# Editing a minibinder against PaaJ

The target is the bacterial phenylacetate-CoA oxygenase subunit PaaJ.

Target sequence: MTKEAIYSILEAVTDPEIPVITIAELGILRDVAIDEAQQTITVYITPTYNGCPATDVIAHTVRKTLEDAGYDKVKVVSLIDPAWTTDWITAEGRQKLLEYGIAPPAESTTDASFLSGKSPVVHCPQCGSDQTELVSRFGSTPCKALYKCNTCHEPFDYFKCH

Starting binder: SRRRRIYERYMRRLIREVRNPEIKEIAERFLEMDLRNADREVRERGASEEDLRILLSSTAEDRRRIVERHGGLEGFDVDRFFRELFEELQ

Backbone model:
């Protein structure tokens, strides 16, 4: 068994709610360690949000995927430090979010947004309009907020780092 | 709120059908989070029933995707369950 073979198998593991993006592209998959003497595989993941239940779904999927590939001694370890950051989302991952209709994390925020308590300006992933409105600070997962576009009238998720 | 109660009632029925104890516990944690977030939007931001319709319909769709891929609900009509939930949330 090799790290490369394990990484290749794990390309099949996607986010449970955004099936088009892999955990590698989302920056959740951090490392793979192989103990040759024990024939054990340890997979290291980092949740996008502390305490997120989706992380446990991912861990279950990682174990099942490797077991189905014939590896029977698999551990999944969640790493809290360093914390997940939007910098770990790959370029392909950002594009997949946009195509799926999820606004990727804003590359910049201003102190004015923070001081005013207002949400950042988010562009509609469908039409590009900046005429968007926060519906909920909590999307369908803790990593997302729910918006609506007042130009094309479509609701969409904004992927945020909490 | 009306939509909050509908969502809770349906999702508790779904969770009862989950056989795997680990998956059931995860589903319960999702439900607790979903209800807490909806309650906070009403209390703290004055979310309307229309806001809750949008929020909980989006949430239900994401939960449907998880259930379809990971839920282990053999013998349970997941498609009918979510169709009815979406109709009730309207």
């Amino acid at each position: 068994m090799t790290k490369e073979a394990i990484y290749s198998i794990l390309e099949a593991v996607t986010d449970p709610e955004i099936p088009v993006i892999t955990i590698a592209e989302l920056g959740i998959l951090r490392d793979v360690a192989i103990d040759e003497a024990q024939q054990t595989i340890t997979v290291y993941i980092t949740p996008t949000y502390n305490g997120c239940p989706a992380t446990d779904v991912i861990a279950h999927t990682v174990r099942k995927t490797l077991e189905d590939a014939g590896y029977d001694k698999v551990k999944v370890v969640s790493l809290i430090d360093p914390a997940w950051t939007t910098d770990w989302i790959t370029a392909e991952g950002r594009q997949k979010l946009l195509e799926y209709g999820i606004a990727p994390p804003a590359e910049s925020t201003t102190d004015a947004s923070f001081l005013s308590g207002k949400s950042p300006v988010v562009h509609c992933p469908q039409c590009g309009s900046d005429q968007t409105e926060l519906v909920s600070r909590f999307g369908s997962t803790p990593c997302k907020a729910l918006y609506k576009c007042n130009t094309c009238h479509e609701p969409f998720d904004y992927f945020k780092c909490h | 709120s009306r939509r909050r109660r509908i969502y809770e009632r349906y999702m508790r029925r779904l969770i009862r059908e989950v056989r795997n104890p680990e998956i059931k516990e995860i589903a319960e944690r999702f439900l607790e989070m979903d209800l807490r977030n909806a309650d906070r939007e009403v209390r703290e931001r004055g979310a309307s029933e229309e806001d809750l319709r949008i929020l909980l319909s989006s949430t239900a769709e994401d939960r449907r995707r998880i259930v379809e891929r990971h839920g282990g609900l053999e013998g349970f009509d997941v498609d009918r369950f979510f169709r009815e939930l979406f109709e009730e949330l309207q």

Every structure and binding effect described here is a computational prediction, not a measurement.

## Variant 1

Binder Arg69 hydrogen-bonds to target Thr14 and the backbone of Asp15 and Pro16, and rests against Pro19. Is the predicted effect of Arg69 to Met on affinity positive, negative, or null?

Result: Negative. No reliable bound structure emerges, probably because methionine cannot donate those hydrogen bonds.

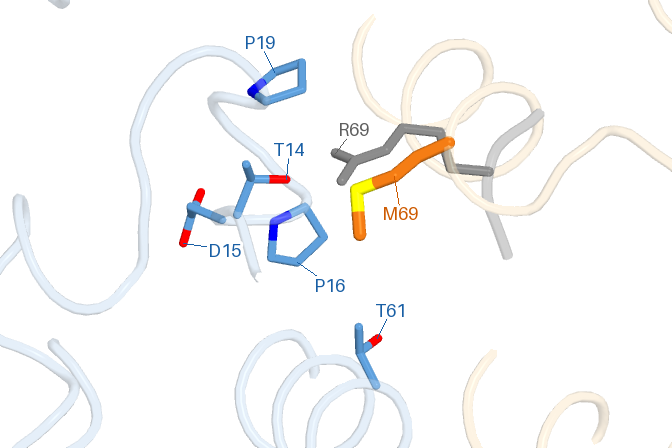
Arg69 to Met near Thr14, Asp15, Pro16 and Pro19, with the old side chain gray, the new one orange and target residues blue. Each close-up shows one of several predicted models, with close polar atoms joined by dashes; some don't hold up in repeat predictions, and the text doesn't count them.

## Variant 2

Binder Arg40 and Glu41 both touch target Phe138, and Glu41 also contacts Ser136 and forms a salt bridge with Arg137. Do Arg40 to Tyr and Glu41 to His strengthen predicted binding?

Result: No, it weakens. The binder's placement becomes uncertain, and neither edit can be blamed separately.

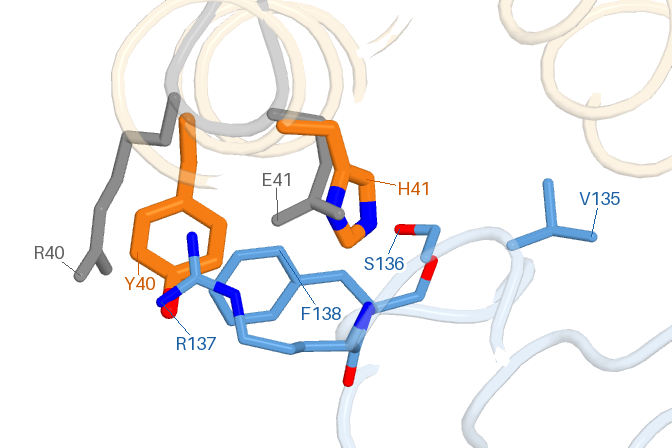
Arg40 to Tyr and Glu41 to His, overlaid on the earlier design's pose near target Ser136, Arg137 and Phe138.

## Variant 3

In helix 3, binder Glu61 has no lasting target contact, while His70 touches target Val57 and hydrogen-bonds to Thr61. Do Glu61 to Ile and His70 to Tyr raise, lower, or preserve predicted binding?

Result: They raise it, and this becomes the baseline. Tyr70 keeps Val57 but loses Thr61, and Ile61 makes no steady contact. Other contacts shift both ways, leaving the gain unexplained.

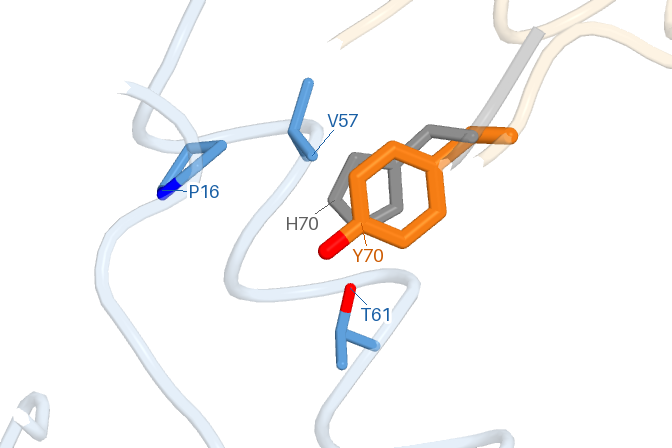
His70 to Tyr near target Pro16, Val57 and Thr61.

## Variant 4

Binder Ile26 sits against target Pro53, Asp56 and Val57. Binder Arg63 pairs with target Glu17 and hydrogen-bonds to the Ser140 backbone. Is the predicted effect of Ile26 to Phe with Arg63 to Thr positive, negative, or null?

Result: Strongly negative, with no dependable docking. The ring may crowd the target helix, and threonine lacks arginine's reach and charge.

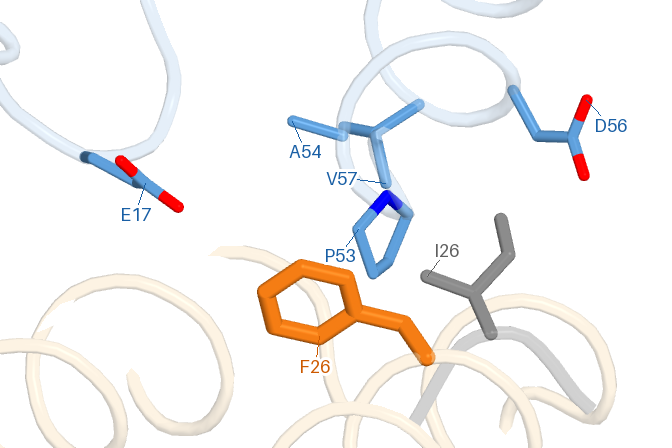
Ile26 to Phe near target Pro53, Asp56 and Val57.

## Variant 5

Binder Ile26 meets the target's Pro53 helix, Asn37 touches Phe138, Glu41 grips Ser136 through Phe138, and Arg69 now only grazes Thr14 and Pro19. Do Ile26 to His, Asn37 to Met, Glu41 to Tyr and Arg69 to Leu strengthen predicted binding?

Result: No, it gets much weaker. The complex cannot be modelled convincingly, and any of these edits could be responsible.

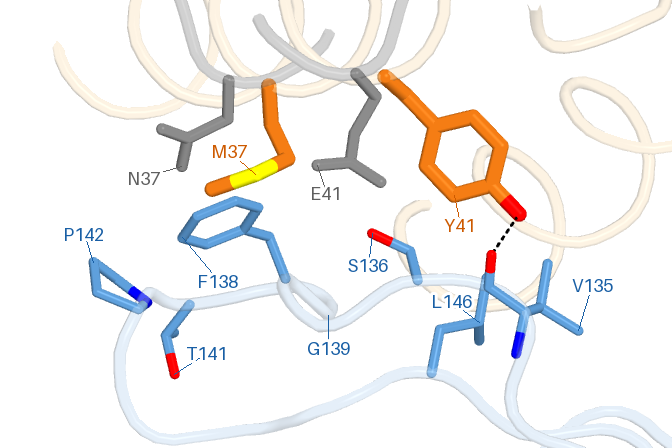
Asn37 to Met and Glu41 to Tyr near target Ser136 and Phe138.

## Variant 6

Binder Arg29 touches target Pro53 and pairs with Asp56, while Glu41 bonds to target Ser136 and Arg137. Do Arg29 to Gln and Glu41 to Leu raise, lower, or preserve predicted binding?

Result: They roughly preserve it, so the baseline stays. Gln29 still touches Pro53 and Leu41 touches Ser136. The lost salt bridges seem dispensable here, perhaps because exposed charges are well satisfied by water.

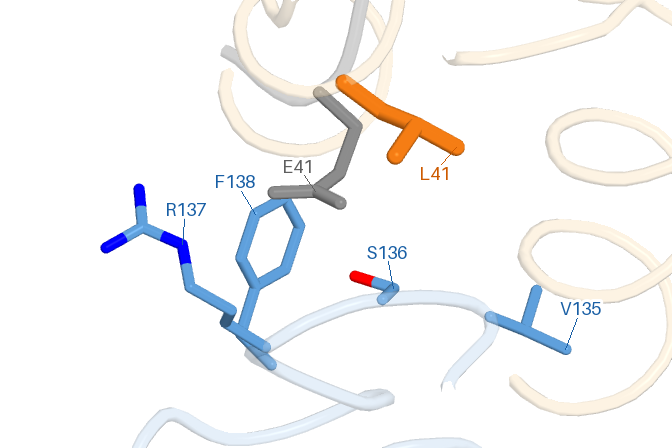
Glu41 to Leu near target Ser136, Arg137 and Phe138.

## Variant 7

Binder Ala47, in the loop between helices 2 and 3, has no persistent target contact. Is the predicted effect of Ala47 to Met positive, negative, or null?

Result: Strongly positive, making this the baseline. Met47 reaches target Val135 and Ser136, and binder Asp51 gains a salt bridge to target Lys148. The long, flexible side chain probably covers strand surface that alanine cannot reach.

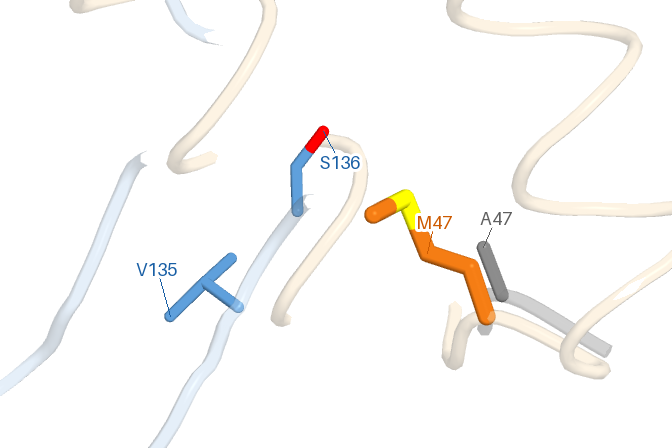
Ala47 to Met beside target Val135 and Ser136.

## Variant 8

Binder Asp34 brushes target Ser140, and Ile54 leans on target Pro155. Do Asp34 to Glu and Ile54 to Leu strengthen predicted binding?

Result: No, it stays roughly where it was, and neither edit is kept. Both residues retain their chemistry and their partners, which likely explains the tie.

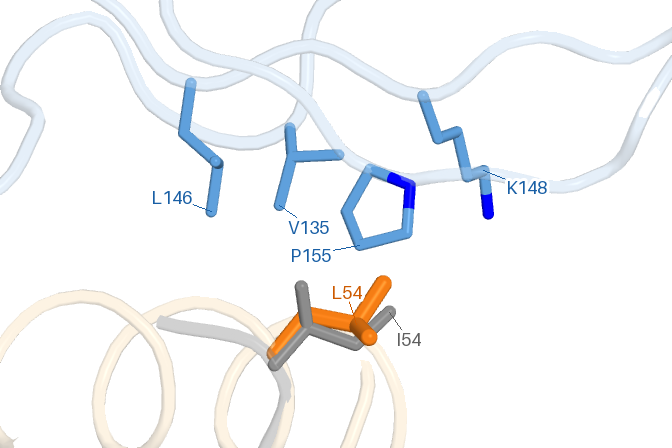
Ile54 to Leu near target Val135, Leu146 and Pro155.

## Variant 9

Binder Arg40 lies near the like charge of target Arg137, and Ile54 touches target Pro155. Do Arg40 to Glu and Ile54 to Lys raise, lower, or preserve predicted binding?

Result: They lower it. Glu40 gains a salt bridge with Arg137 and touches Phe138, but Lys54 loses Pro155 and approaches the positive target Lys148. The cost at 54 plausibly outweighs any benefit at 40.

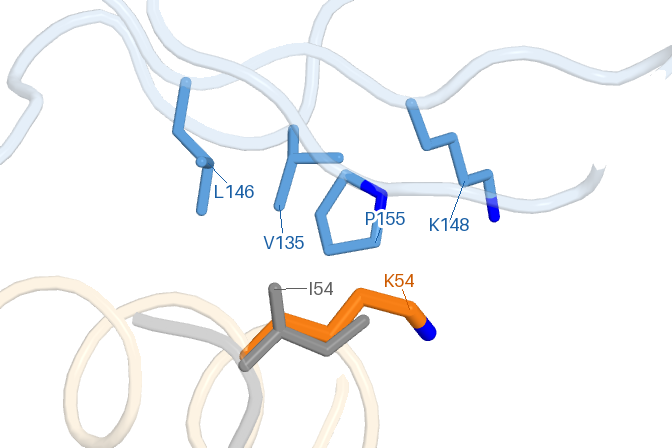
Ile54 to Lys near target Lys148 and Pro155.

## Variant 10

Binder Glu28 and Glu50 have no steady target partners, Arg40 is near target Arg137, and Ile54 meets Pro155. Is the predicted effect of Glu28 to Arg, Arg40 to Ile, Glu50 to Asp and Ile54 to Leu positive, negative, or null?

Result: Positive, and all four enter the baseline. Ile40 trades charge repulsion for contact with target Phe138, Leu54 adds target Val135, and Arg28 and Asp50 remain unpartnered. Better nonpolar contact may explain the gain, but no edit is isolated, and Leu54 brought no improvement in variant 8.

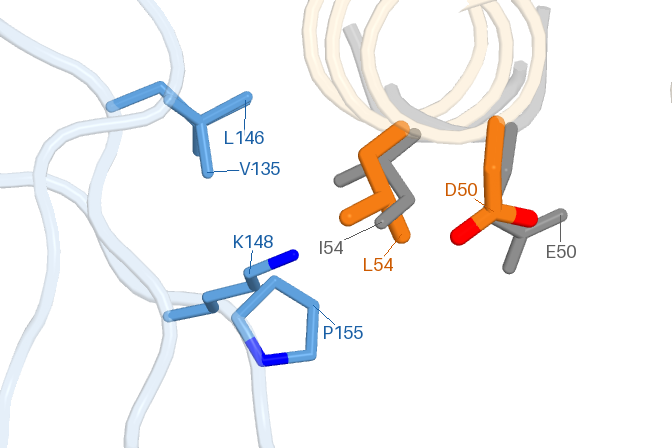
Ile54 to Leu and Glu50 to Asp near target Val135, Lys148 and Pro155.

## Variant 11

Binder Leu55 nestles against target Ser136, Gly139 and Leu146, while Arg63 engages target Glu17 and Ser140. Do Leu55 to Met and Arg63 to Leu strengthen predicted binding?

Result: No, it gets much weaker. Met55 keeps only Ser136, and Leu63 has no steady partner. As in variant 4, losing Arg63's charge and hydrogen bond is a suspect, though poorer packing at 55 may contribute.

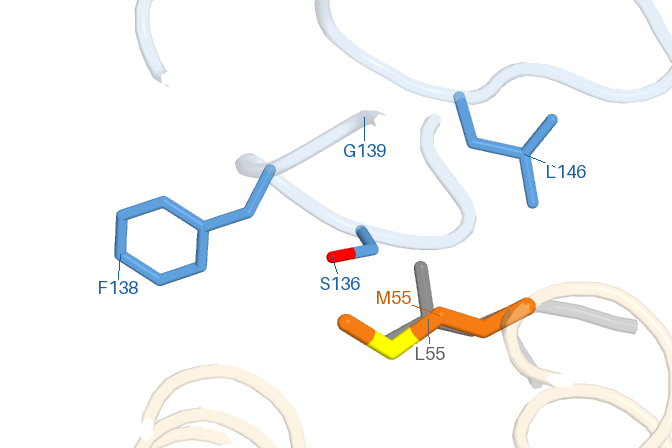
Leu55 to Met near target Ser136, Gly139 and Leu146.

## Variant 12

Binder Ser57, in helix 3, makes no lasting target contact. Does Ser57 to Thr raise, lower, or preserve predicted binding?

Result: It roughly preserves it, and the baseline stands. Thr57 finds no partner either, so its extra methyl group probably matters little.

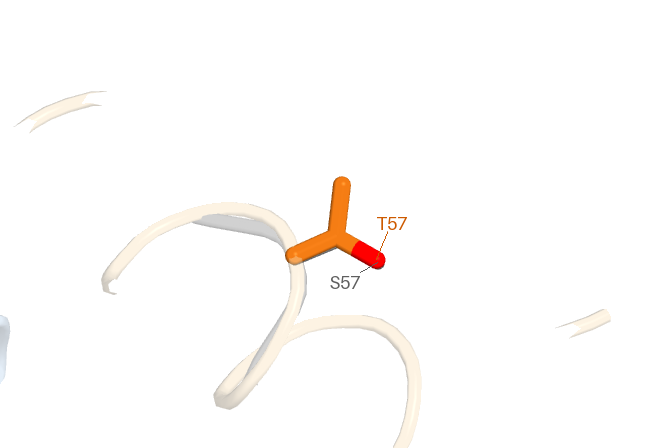
Ser57 to Thr, with no target residue close enough to draw.

## Variant 13

Binder Pro21 in helix 2 and Arg83 in helix 4 both lack steady target contacts. Is the predicted effect of Pro21 to Lys with Arg83 to Lys positive, negative, or null?

Result: Essentially null, and neither is kept. Neither lysine engages the target. Binder Glu22 and Ile23 now touch target His60, without evident benefit.

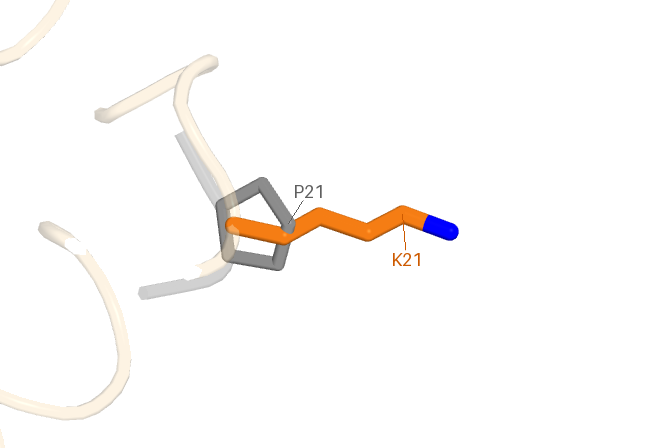
Pro21 to Lys, with no target residue close enough to draw.

## Variant 14

Binder Glu41 pairs with target Arg137, while Asp51 pairs with target Lys148 and touches Val135. Do Glu41 to Arg and Asp51 to Lys strengthen predicted binding?

Result: No, it gets much weaker. Both salt bridges vanish, though Lys51 finds target Glu133. Arg41 keeps only target Phe138, which binder Asn37 and Ile40 no longer touch. Added positive charge probably suits this basic patch poorly.

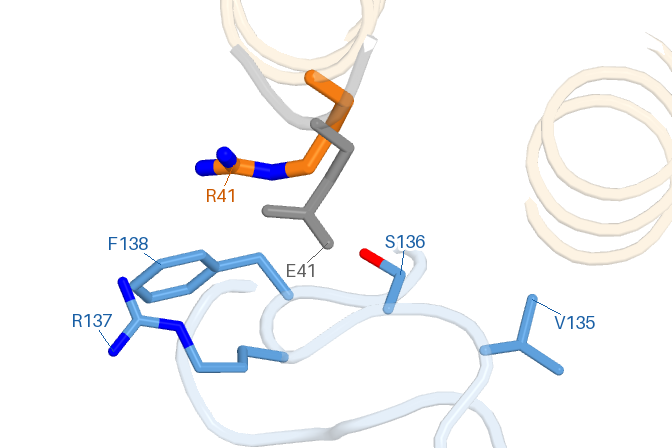
Glu41 to Arg near target Ser136, Arg137 and Phe138.

## Variant 15

Binder Ile40 touches target Phe138, Asp51 pairs with Lys148, Asp62 bonds to Ser140 and Lys144, and Arg69 hydrogen-bonds to Thr14. Do Ile40 to Val, Asp51 to Ile, Asp62 to Asn and Arg69 to Lys raise, lower, or preserve predicted binding?

Result: They lower it sharply, leaving no trustworthy complex. Removing the acids that face the target's lysines is one possible cause.

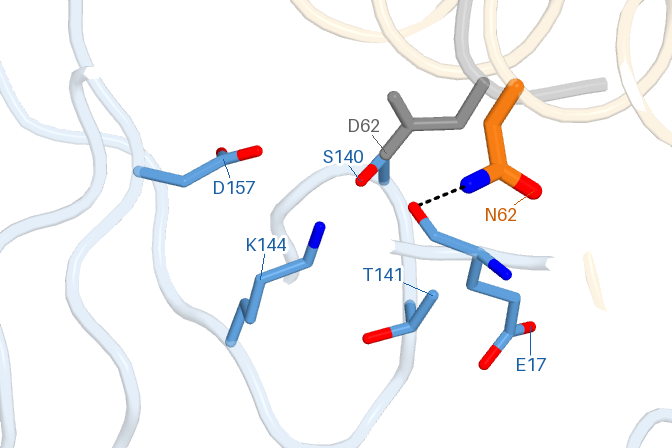
Asp62 to Asn near target Glu17, Ser140, Lys144 and Asp157.

## Variant 16

Along helix 2, binder Ile26 and Phe30 flank target Pro53, while Asn37 and Glu41 meet target Phe138. Is the predicted effect of Ile26 to Tyr, Phe30 to Trp, Asn37 to Trp and Glu41 to Tyr positive, negative, or null?

Result: Strongly negative. The binder has no clear placement, perhaps because so much aromatic bulk overfills an already close-fitting face.

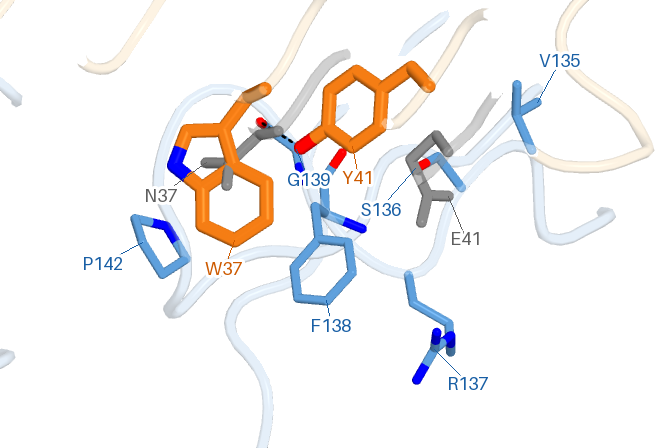
Asn37 to Trp and Glu41 to Tyr near target Ser136, Arg137 and Phe138.

## Variant 17

Binder Phe30 touches target Pro53 and Ala54, Glu41 pairs with Arg137, Arg45 hydrogen-bonds to the Val135 backbone, and Ile66 covers Pro16 and Glu17. Do Phe30 to Tyr, Glu41 to Ala, Arg45 to Tyr and Ile66 to His strengthen predicted binding?

Result: No, it gets much weaker, and the docking is unresolved. Added polarity at 30 and 66 could hurt, as could losing the bonds at 41 and 45.

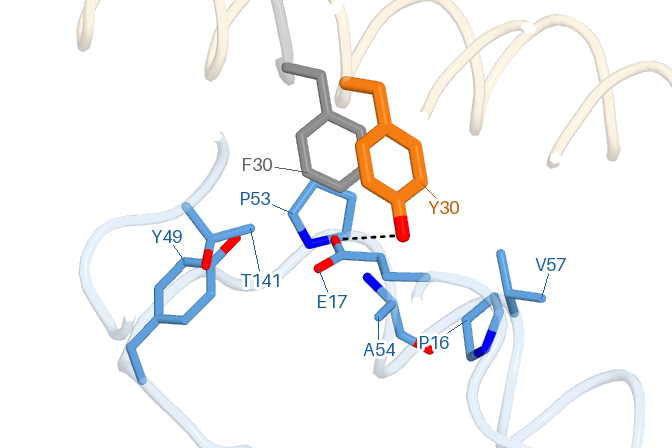
Phe30 to Tyr near target Tyr49, Pro53 and Ala54.

## Variant 18

Binder Glu41 contacts target Ser136 through Phe138, while Arg45 lies against target Leu134 and Arg137 and bonds to the Val135 backbone. Do Glu41 to Leu and Arg45 to Trp raise, lower, or preserve predicted binding?

Result: They lower it sharply, with no credible bound arrangement. Leu41 was tolerated in variant 6, which points toward Trp45, although the baseline and accompanying edit differ.

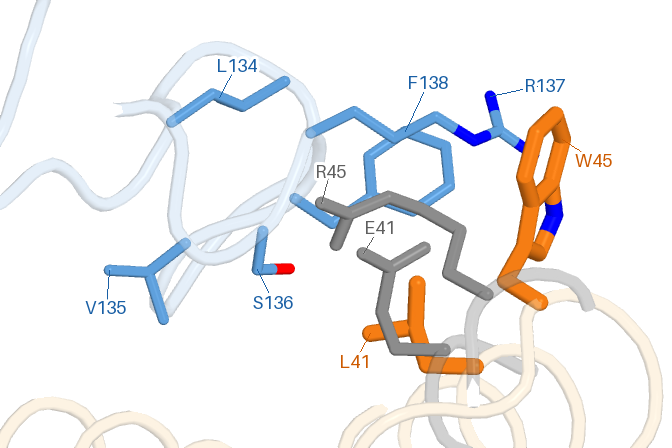
Glu41 to Leu and Arg45 to Trp near target Leu134 through Phe138.

## What this target wants

The best design is variant 10, which also carries the edits from variants 3 and 7. It is predicted to bind far better than the start, with a confidently modelled interface.

Final binder: SRRRRIYERYMRRLIREVRNPEIKEIARRFLEMDLRNADIEVRERGMSEDDLRLLLSSTAIDRRRIVERYGGLEGFDVDRFFRELFEELQ

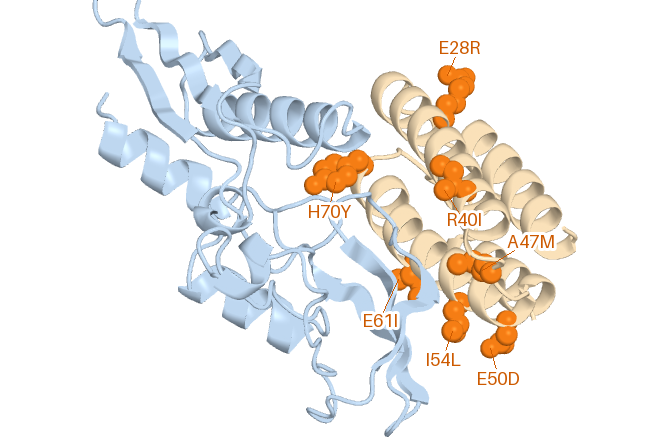
The final complex, with the target pale blue, the binder pale orange and side chains that differ from the start as orange spheres.

The predictions favor nonpolar coverage of the target's strands and adjoining loop: binder Met47 on Val135 and Ser136, Leu54 on Val135 and Pro155, Leu55 on Leu146, and Ile40 on Phe138. Only Met47's benefit is shown in isolation. The best design also keeps Ile26 and Phe30 against target Pro53, with Ile66 and Tyr70 around target Pro16.

Among polar contacts, the predictions favor binder arginines at 69 for target Thr14, at 63 for Glu17 and Ser140, and at 45 for the Val135 backbone. They also favor acids at 51 and 62, facing target Lys148 and Lys144. Apart from Arg69, this evidence comes from combined edits. Binder Glu41 suits target Arg137, though its salt bridge is not always essential.

The predictions argue against new positive charge at binder positions 41, 51 and 54, and against larger aromatic side chains along the contact face of helix 2.